The target is a DUF3263 domain-containing protein from Streptomyces.

Target sequence: MTLPDPEAGSPPPPAGEPAAVPCEPSVLQTIGIRYVLAVAARNLAPSARDRVIREDLGISPTAYFQLLNALLDSVDSLKVDPVTVYRLRRIRDSRREAREGDTP

Starting minibinder sequence: MNKAKRLAAAIAVAYLIFQAYVKRNGNAKSLKKLLRKFIKFMSKIIKENEDSEDLKQVFDEFEKVLKDAEEIEEFQKAVEKYLEKLAELAEKEQ

Predicted starting complex, target first:
Amino acid sequence: MTLPDPEAGSPPPPAGEPAAVPCEPSVLQTIGIRYVLAVAARNLAPSARDRVIREDLGISPTAYFQLLNALLDSVDSLKVDPVTVYRLRRIRDSRREAREGDTP
Amino acid sequence: MNKAKRLAAAIAVAYLIFQAYVKRNGNAKSLKKLLRKFIKFMSKIIKENEDSEDLKQVFDEFEKVLKDAEEIEEFQKAVEKYLEKLAELAEKEQ
Repeated sequence: MTLPDPEAGSPPPPAGEPAAVPCEPSVLQTIGIRYVLAVAARNLAPSARDRVIREDLGISPTAYFQLLNALLDSVDSLKVDPVTVYRLRRIRDSRREAREGDTP
Repeated sequence: MNKAKRLAAAIAVAYLIFQAYVKRNGNAKSLKKLLRKFIKFMSKIIKENEDSEDLKQVFDEFEKVLKDAEEIEEFQKAVEKYLEKLAELAEKEQ
């Protein structure tokens, strides 16, 4: 099963900044944000992670990571789980440094 | 993880993708086109779980409200309300 990619023939990636700070995320936003962050926080190997994304969410890993990146920069995710957001931001940044370390 | 929790997670994630798009796109024409794509995706997920007549009824009402909505704020409120109902009902179907 494939989720329609919002980028396919559509506007650029949804990595925009929020225009205003919302008061509180809804129950649905909270469920979704927690699940997306939890999958990323497990630090699974790429093949296992991609399998979980496809089997549990029914979307492509590409769509998942576009969403994850947008959530890491969103205020809504900080309101839901700031500790995990800050940790995942550090992992995102250090991934470029670790990538340089992969070439010994 | 049971079918109801997986459905609720998939609905919640689809909603987050929709919200990200709404925050980038403030005009009703782009929003309607995006909503049509998400309605088709949601219909496919709900069809795979057809045992839930409650989800189907809520989804059918959701399509009608979206078709008749004229203002962006009405679209956003309607979408949030009905997707929350869909997610809650999907969790109850465990």

All structures and binding outcomes here are computed predictions, with no measurements behind them.

## Mutant 1: Glu91 to Gln

After the binder's Glu91 is changed to Gln, the predicted affinity is about the same. Glu91, in helix 4, has no consistent contact with the target. The neutral Gln only grazes target Ile31, and the binder sits somewhat differently. The starting design remains the running best.

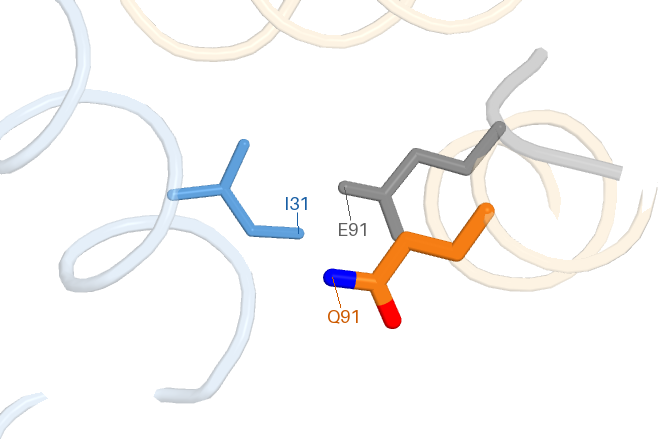
Glu91 to Gln near target Ile31, with the old binder overlaid on the new pose, the old side chain gray, the new one orange and target residues blue. The close-ups each come from a single predicted structure, whose polar contacts are dashed; the text goes by what most predictions agree on, which may be fewer bonds.

## Mutant 2: Phe75 to Ile

The Phe75 to Ile mutant is compared with the running best, and its predicted binding is judged better. Neither side chain at this helix 4 position touches the target consistently, so direct contacts do not explain the gain. The binder's placement changes, perhaps through altered internal packing. Ile75 is carried forward.

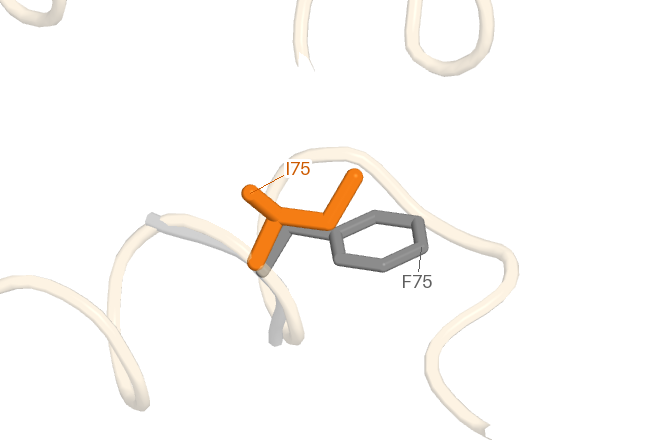
Phe75 to Ile, with the old binder overlaid on the new pose and no target residue near enough to draw.

## Mutant 3: Tyr15 to His and Phe41 to Met

Set against the running best, the mutant combining Tyr15 to His with Phe41 to Met is inferior in modelled binding. In helix 1, Tyr15 lies against target Leu28 and Gln29, while the smaller His keeps only Leu28. In helix 2, Phe41 covers target Leu57 and Gly58, while Met keeps only Gly58. Binder Ala12 also loses target Leu28. Either replacement could be responsible, and both are dropped.

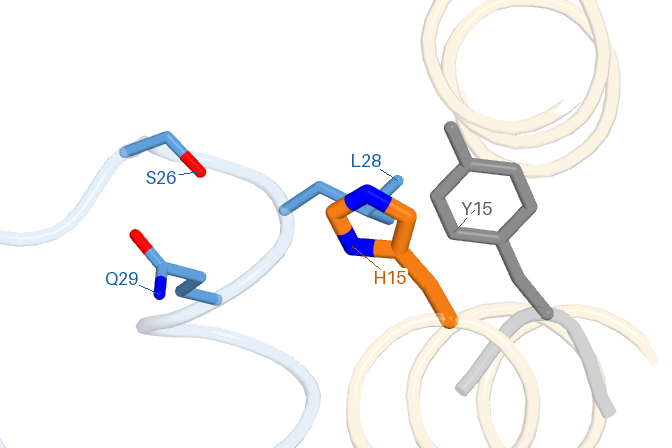
Tyr15 to His, with target Ser26, Leu28 and Gln29.

## Mutant 4: Phe41 to Tyr

After Phe41 is changed to Tyr, the predicted affinity is far lower. Phe41 rests on target Leu57 and Gly58, but the mutant cannot be placed reliably, so its contacts are unknown. The added hydroxyl may be awkward to accommodate there. Phe41 stays.

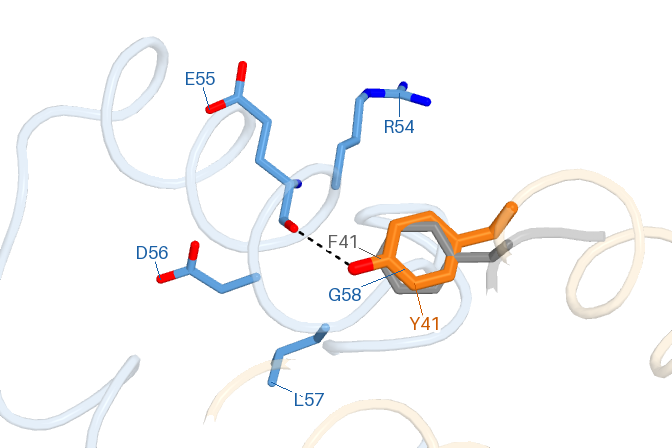
Phe41 to Tyr, with target Arg54 through Gly58.

## Mutant 5: Phe41 to Ile

The Phe41 to Ile mutant is predicted to bind worse than the running best. Ile loses the contacts with target Leu57 and Gly58, although binder Val13 gains one with target Ile59. A short, branched side chain probably cannot cover this surface as a flat ring does. The replacement is dropped.

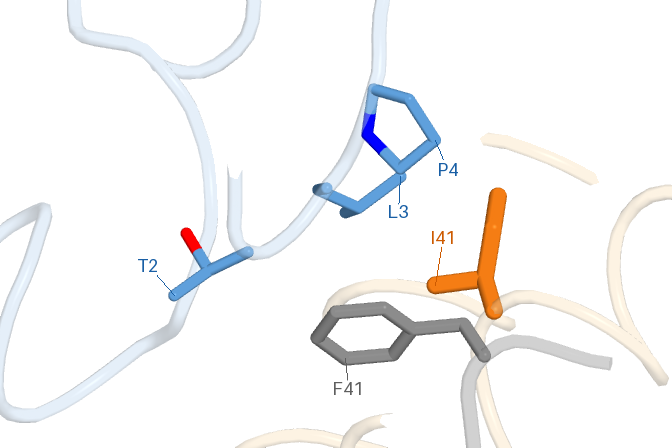
Ile replacing Phe41, with the old binder overlaid on the new pose and target Thr2, Leu3 and Pro4 drawn.

## Mutant 6: Ala12 to Gly

Set against the running best, the Ala12 to Gly mutant is far superior in computed binding. Ala12, in helix 1, presses on target Leu28 and Ile31, whereas Gly only brushes these residues and target Gly32. Elsewhere, binder Met1 gains target Asp56, binder Val13 gains target Ile59, and binder Glu84 gains target Leu28, while binder Ile17 loses target Leu67.

Gly usually costs helix stability, but it also lets helices approach closely. Removing the methyl group plausibly allows the binder to settle against the target helix around Gly32. Gly12 joins the running best.

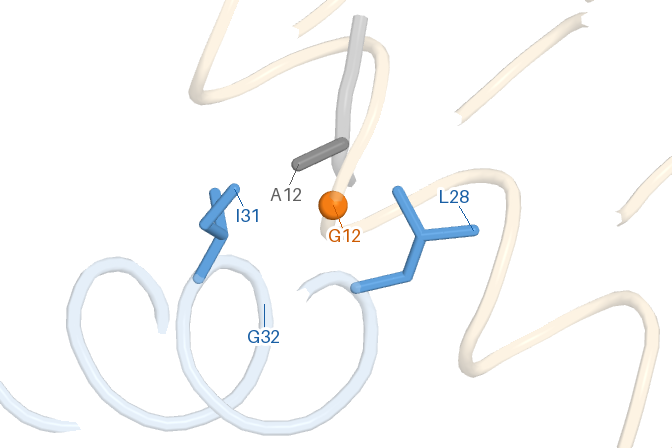
Ala12 to Gly, with target Leu28, Ile31 and Gly32.

## Mutant 7: Ile11 to Thr

After Ile11 is changed to Thr, the predicted affinity is far lower. Both side chains only skim target Leu28 from helix 1. Binder Ala10 gains target Leu57, but binder Met1 and Phe38 lose target Asp56 and Ile59, respectively. These distant changes suggest that the more polar Thr disturbs the packing that positions the binder's helices. Ile11 is retained.

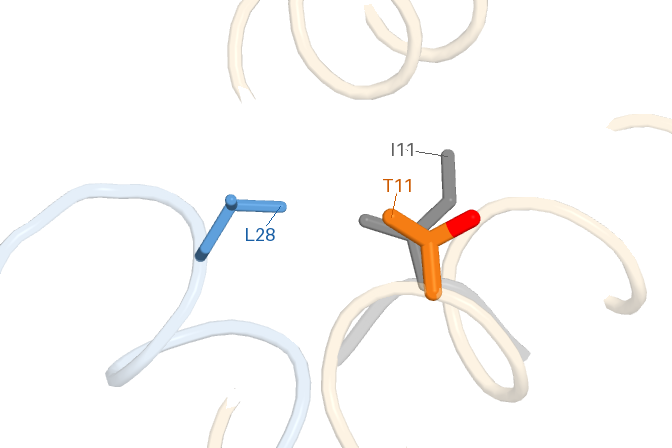
Ile11 to Thr, with target Leu28.

## Mutant 8: Lys5 to Arg and Val13 to Ile

The mutant carrying Lys5 to Arg and Val13 to Ile, both in helix 1, is judged far worse in predicted binding. Arg5, like Lys, hardly reaches target Tyr35. Ile13 keeps Val's contacts with target Leu57 and Ile59 and adds target Val36. However, binder Phe38 loses target Ile59, and binder Phe41 loses target Glu55 and Asp56. Extra bulk at position 13 may hold helix 2 away, though the replacements are not tested separately. Neither is kept.

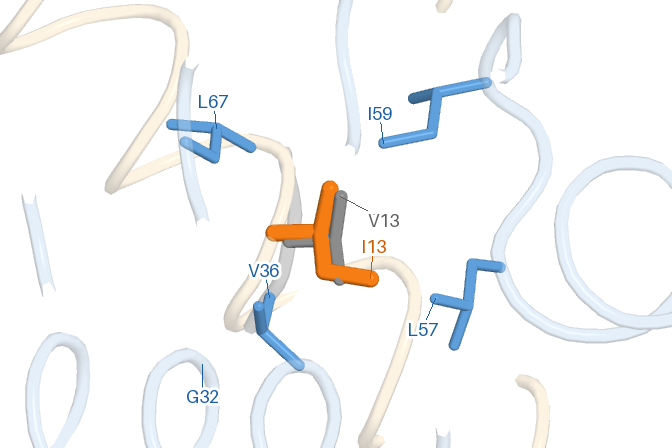
Val13 to Ile, with target Gly32, Val36, Leu57, Ile59 and Leu67.

## Mutant 9: Ala8 to Ile

Against the running best, the Ala8 to Ile mutant proves superior in modelled binding. Ala8, in helix 1, touches target Tyr35. Ile instead meets target Ile31, and binder Ile17 regains target Leu67. The larger aliphatic group probably buries more of the nonpolar face of the target helix. Ile8 is carried forward.

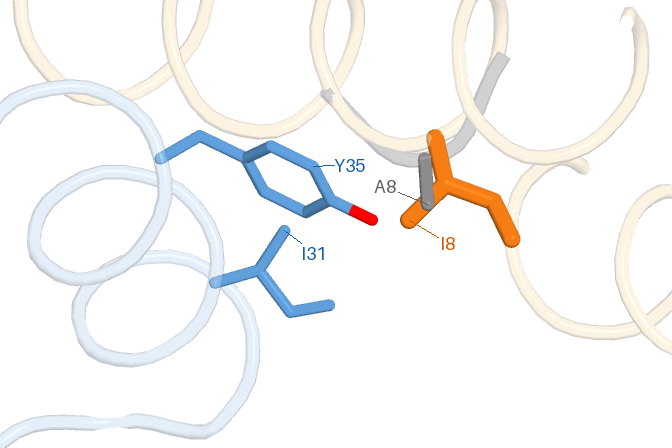
Ala8 to Ile, with target Ile31 and Tyr35.

## Mutant 10: Arg6 to His and Phe41 to Tyr

After Arg6 is changed to His and Phe41 to Tyr, the predicted affinity is lower. Arg6, in helix 1, forms a salt bridge with target Asp56 and a hydrogen bond to the backbone of target Glu55. His touches and hydrogen-bonds to Asp56 but gives up both original interactions. Tyr41 keeps target Leu57 and Gly58, trading Phe's packing against Glu55 and Asp56 for a hydrogen bond to the Glu55 backbone. Since Tyr41 alone fared poorly in an earlier design, the lost salt bridge need not be the cause. Both replacements are dropped.

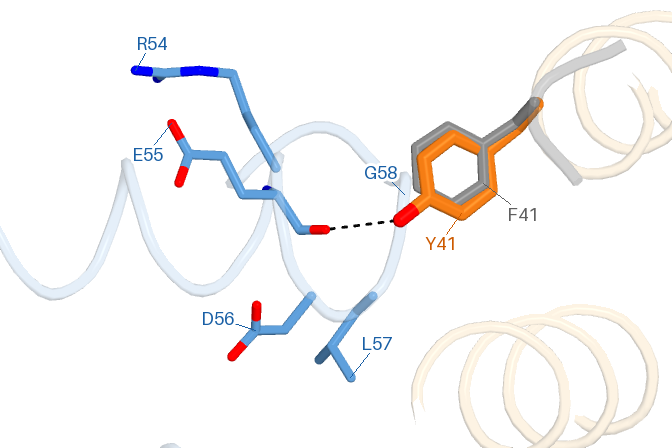
Phe41 to Tyr in the double mutant, with target Arg54 through Gly58.

## Mutant 11: Glu84 to Thr

The Glu84 to Thr mutant is judged roughly equivalent to the running best in predicted binding. Glu84 leans on target Leu28 from helix 4, and the shorter Thr makes only marginal contact. Neither that packing nor the negative charge appears essential. The running best keeps Glu84.

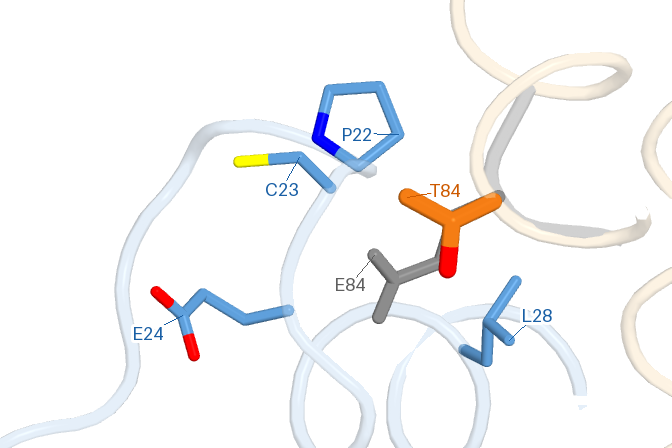
Glu84 to Thr, with target Pro22, Cys23, Glu24 and Leu28.

## Mutant 12: Ile8 to Val

Set against the running best, the Ile8 to Val mutant is inferior in computed binding. Both residues contact target Ile31, but Val is one carbon smaller and presumably fills the space less fully. This agrees with Ile's advantage over Ala, and Ile8 stays.

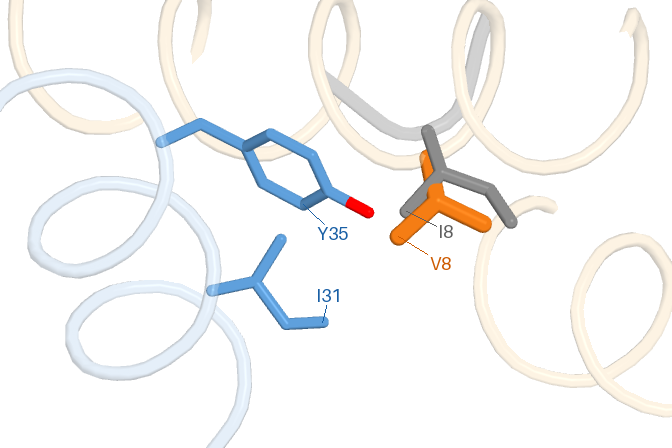
Ile8 to Val, with target Ile31 and Tyr35.

## Mutant 13: Ala10 to Arg

After Ala10 is changed to Arg, the predicted affinity is far lower. Ala10, in helix 1, lightly touches target Asp56 and Leu57. Arg lies along target Leu57 and Gly58 and hydrogen-bonds to the backbone of target Glu55. Meanwhile, binder Phe38 and Phe41 lose target Ile59 and Leu57, respectively. The long side chain appears to compete with helix 2 for this surface, and it is not kept.

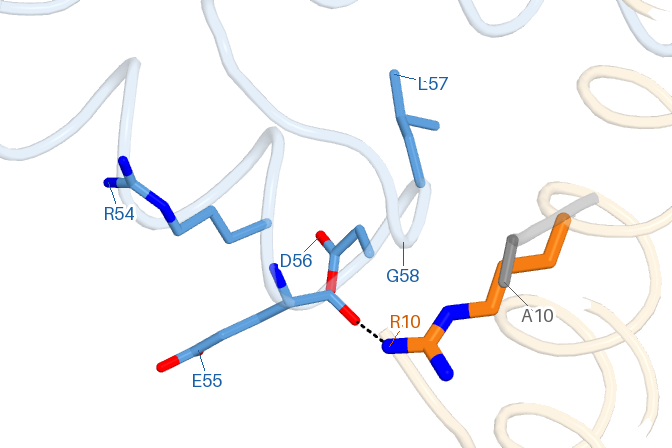
Ala10 to Arg, with target Arg54 through Gly58.

## Mutant 14: Lys5 to Ser and Val13 to Leu

The mutant with Lys5 to Ser and Val13 to Leu is predicted to bind far worse than the running best. Position 5 still only grazes target Tyr35, and Leu13 meets target Leu57 and Ile59 as Val does, so the contacts leave the loss unexplained. Crowding at position 13 would fit both Ile and Leu, but both mutants also lack Lys5. The pair is dropped.

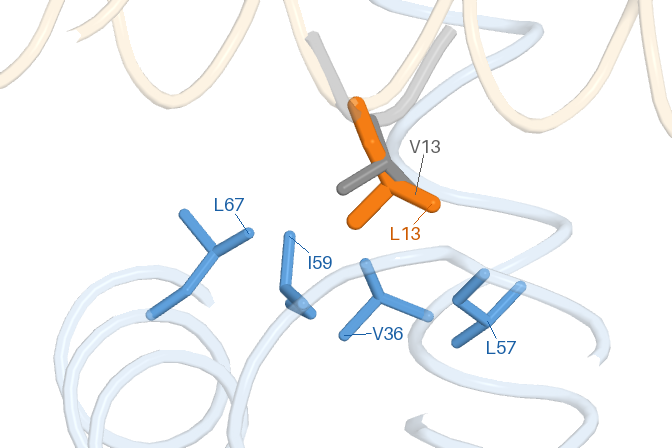
Val13 to Leu, with target Val36, Leu57, Ile59 and Leu67.

## Mutant 15: Phe41 to His

Against the running best, the Phe41 to His mutant is nearly indistinguishable in modelled binding. Phe spans target Glu55 through Gly58, while His retains only Gly58. Given the results with Tyr and Ile, a compact, flat ring may matter more here than the extent of contact. Phe41 remains in place.

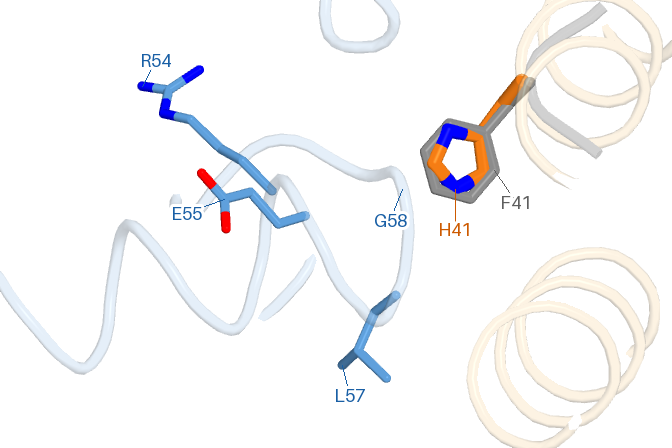
Phe41 to His, with the old binder overlaid on the new pose and target Arg54, Glu55, Leu57 and Gly58 drawn.

## Mutant 16: Phe38 to Trp

After Phe38 is changed to Trp, the predicted affinity is lower. Phe38, in helix 2, sits against target Ile59, whereas Trp only brushes target Leu57. Binder Val13 exchanges target Ile59 for Gly32 and Tyr35, binder Ala10 gains target Leu57, and binder Leu83 loses target Leu28. The larger ring seems to unsettle the fit across the interface, so Phe38 is retained.

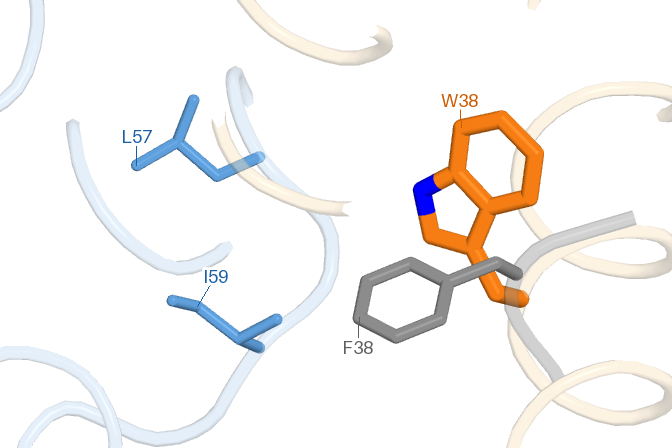
Phe38 to Trp, with target Leu57 and Ile59.

## Mutant 17: Leu83 to Lys

The Leu83 to Lys mutant is judged far worse than the running best in predicted binding. Leu83 makes a hydrophobic contact from helix 4 to target Leu28, and with Lys no dependable binding arrangement emerges. A charge is probably costly in this nonpolar setting, whether to the interface or to the binder's fold. Leu83 stays.

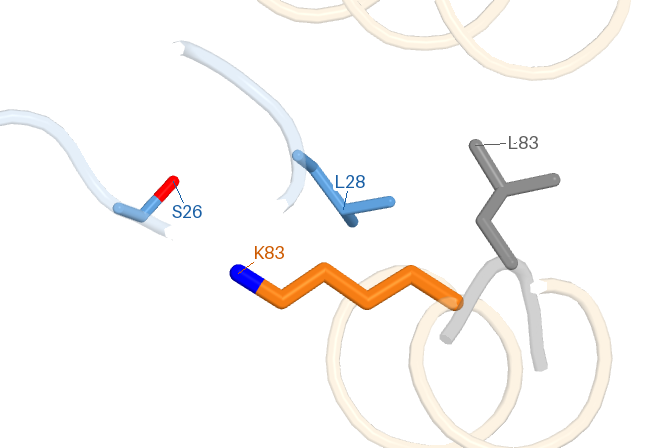
Leu83 to Lys, with the mutant overlaid on the earlier design's pose and target Ser26 and Leu28 drawn.

## Mutant 18: Glu80 to Pro

Set against the running best, the Glu80 to Pro mutant is inferior in computed binding. Both residues have only slight contact with target Leu28, yet binder Val13 and Phe38 both lose target Ile59. Pro cannot donate a backbone hydrogen bond and may distort helix 4, with effects spreading through the binder. It is not carried forward.

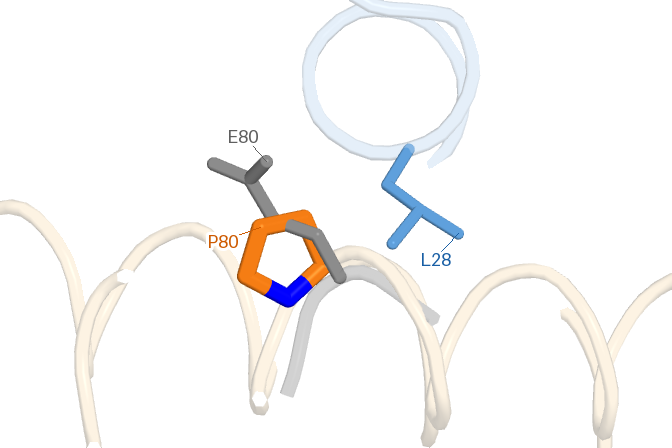
Glu80 to Pro, with target Leu28.

## Mutant 19: Ala20 to Leu and Ala87 to Leu

After Ala20 and Ala87 are both changed to Leu, the predicted affinity is higher. Neither Ala has a lasting contact with the target. Leu20 reaches from helix 1 to target Leu67, and Leu87 reaches from helix 4 to target Leu28 and Ile31. Both plausibly extend the hydrophobic interface into unfilled space, although their contributions cannot be separated. Both are kept.

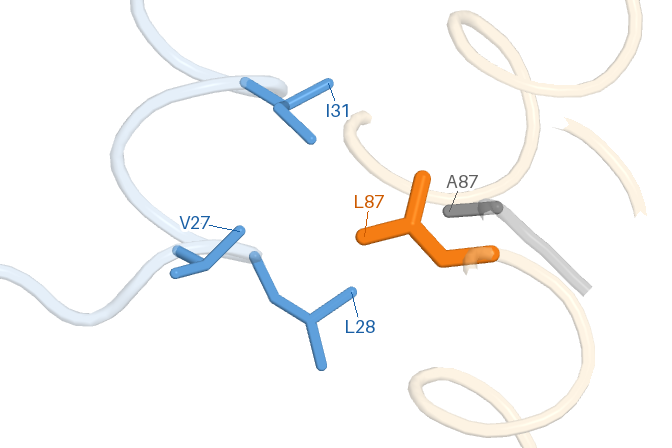
Ala87 to Leu, with target Val27, Leu28 and Ile31.

## The final design

The best design overall combines Ala8 to Ile, Ala12 to Gly, Ala20 to Leu, Phe75 to Ile and Ala87 to Leu. It is predicted to bind far better than the starting design, and its interface is modelled with confidence.

Final sequence: MNKAKRLIAAIGVAYLIFQLYVKRNGNAKSLKKLLRKFIKFMSKIIKENEDSEDLKQVFDEFEKVLKDAEEIEEIQKAVEKYLEKLLELAEKEQ

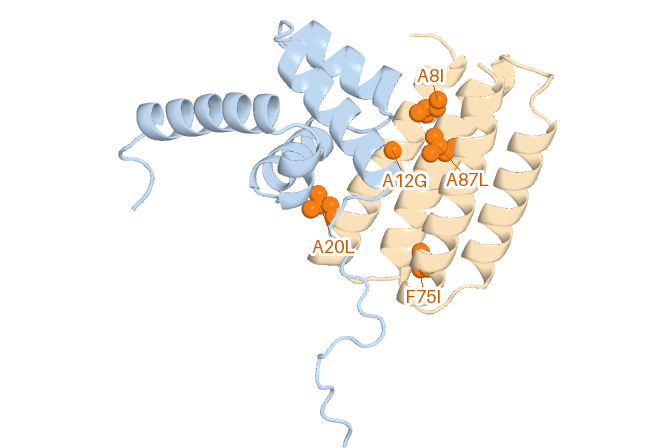
The whole final complex, with the target pale blue, the binder pale orange and side chains that differ from the start as orange spheres.

## What the target wants from a binder

The predictions favor a mostly hydrophobic interface centered on binder helix 1. Target Leu28 and Ile31 suit sizeable nonpolar partners, supplied by binder Ile8, Tyr15, Leu83 and Leu87. Binder Leu16 spans target Gln29, Gly32, Ile33, Leu67 and Leu71, with binder Ile17 and Leu20 also covering Leu67. Gly is favored over Ala at binder position 12, opposite target Gly32.

Along target Glu55 to Ile59, the predictions favor Ala at binder position 10, Phe at 38, and Phe or His at 41. Val at 13 and Arg at 6, which hydrogen-bonds to the target's Glu55 backbone, are the safer choices, though neither is replaced on its own. Away from the target, Ile is preferred to Phe at binder position 75.

The predictions disfavor Thr at binder position 11, Lys at 83, Pro at 80, Val at 8, and Tyr or Ile at 41. They also warn against added bulk at 10, 38 and possibly 13, where a larger side chain can cost its neighbors their contacts.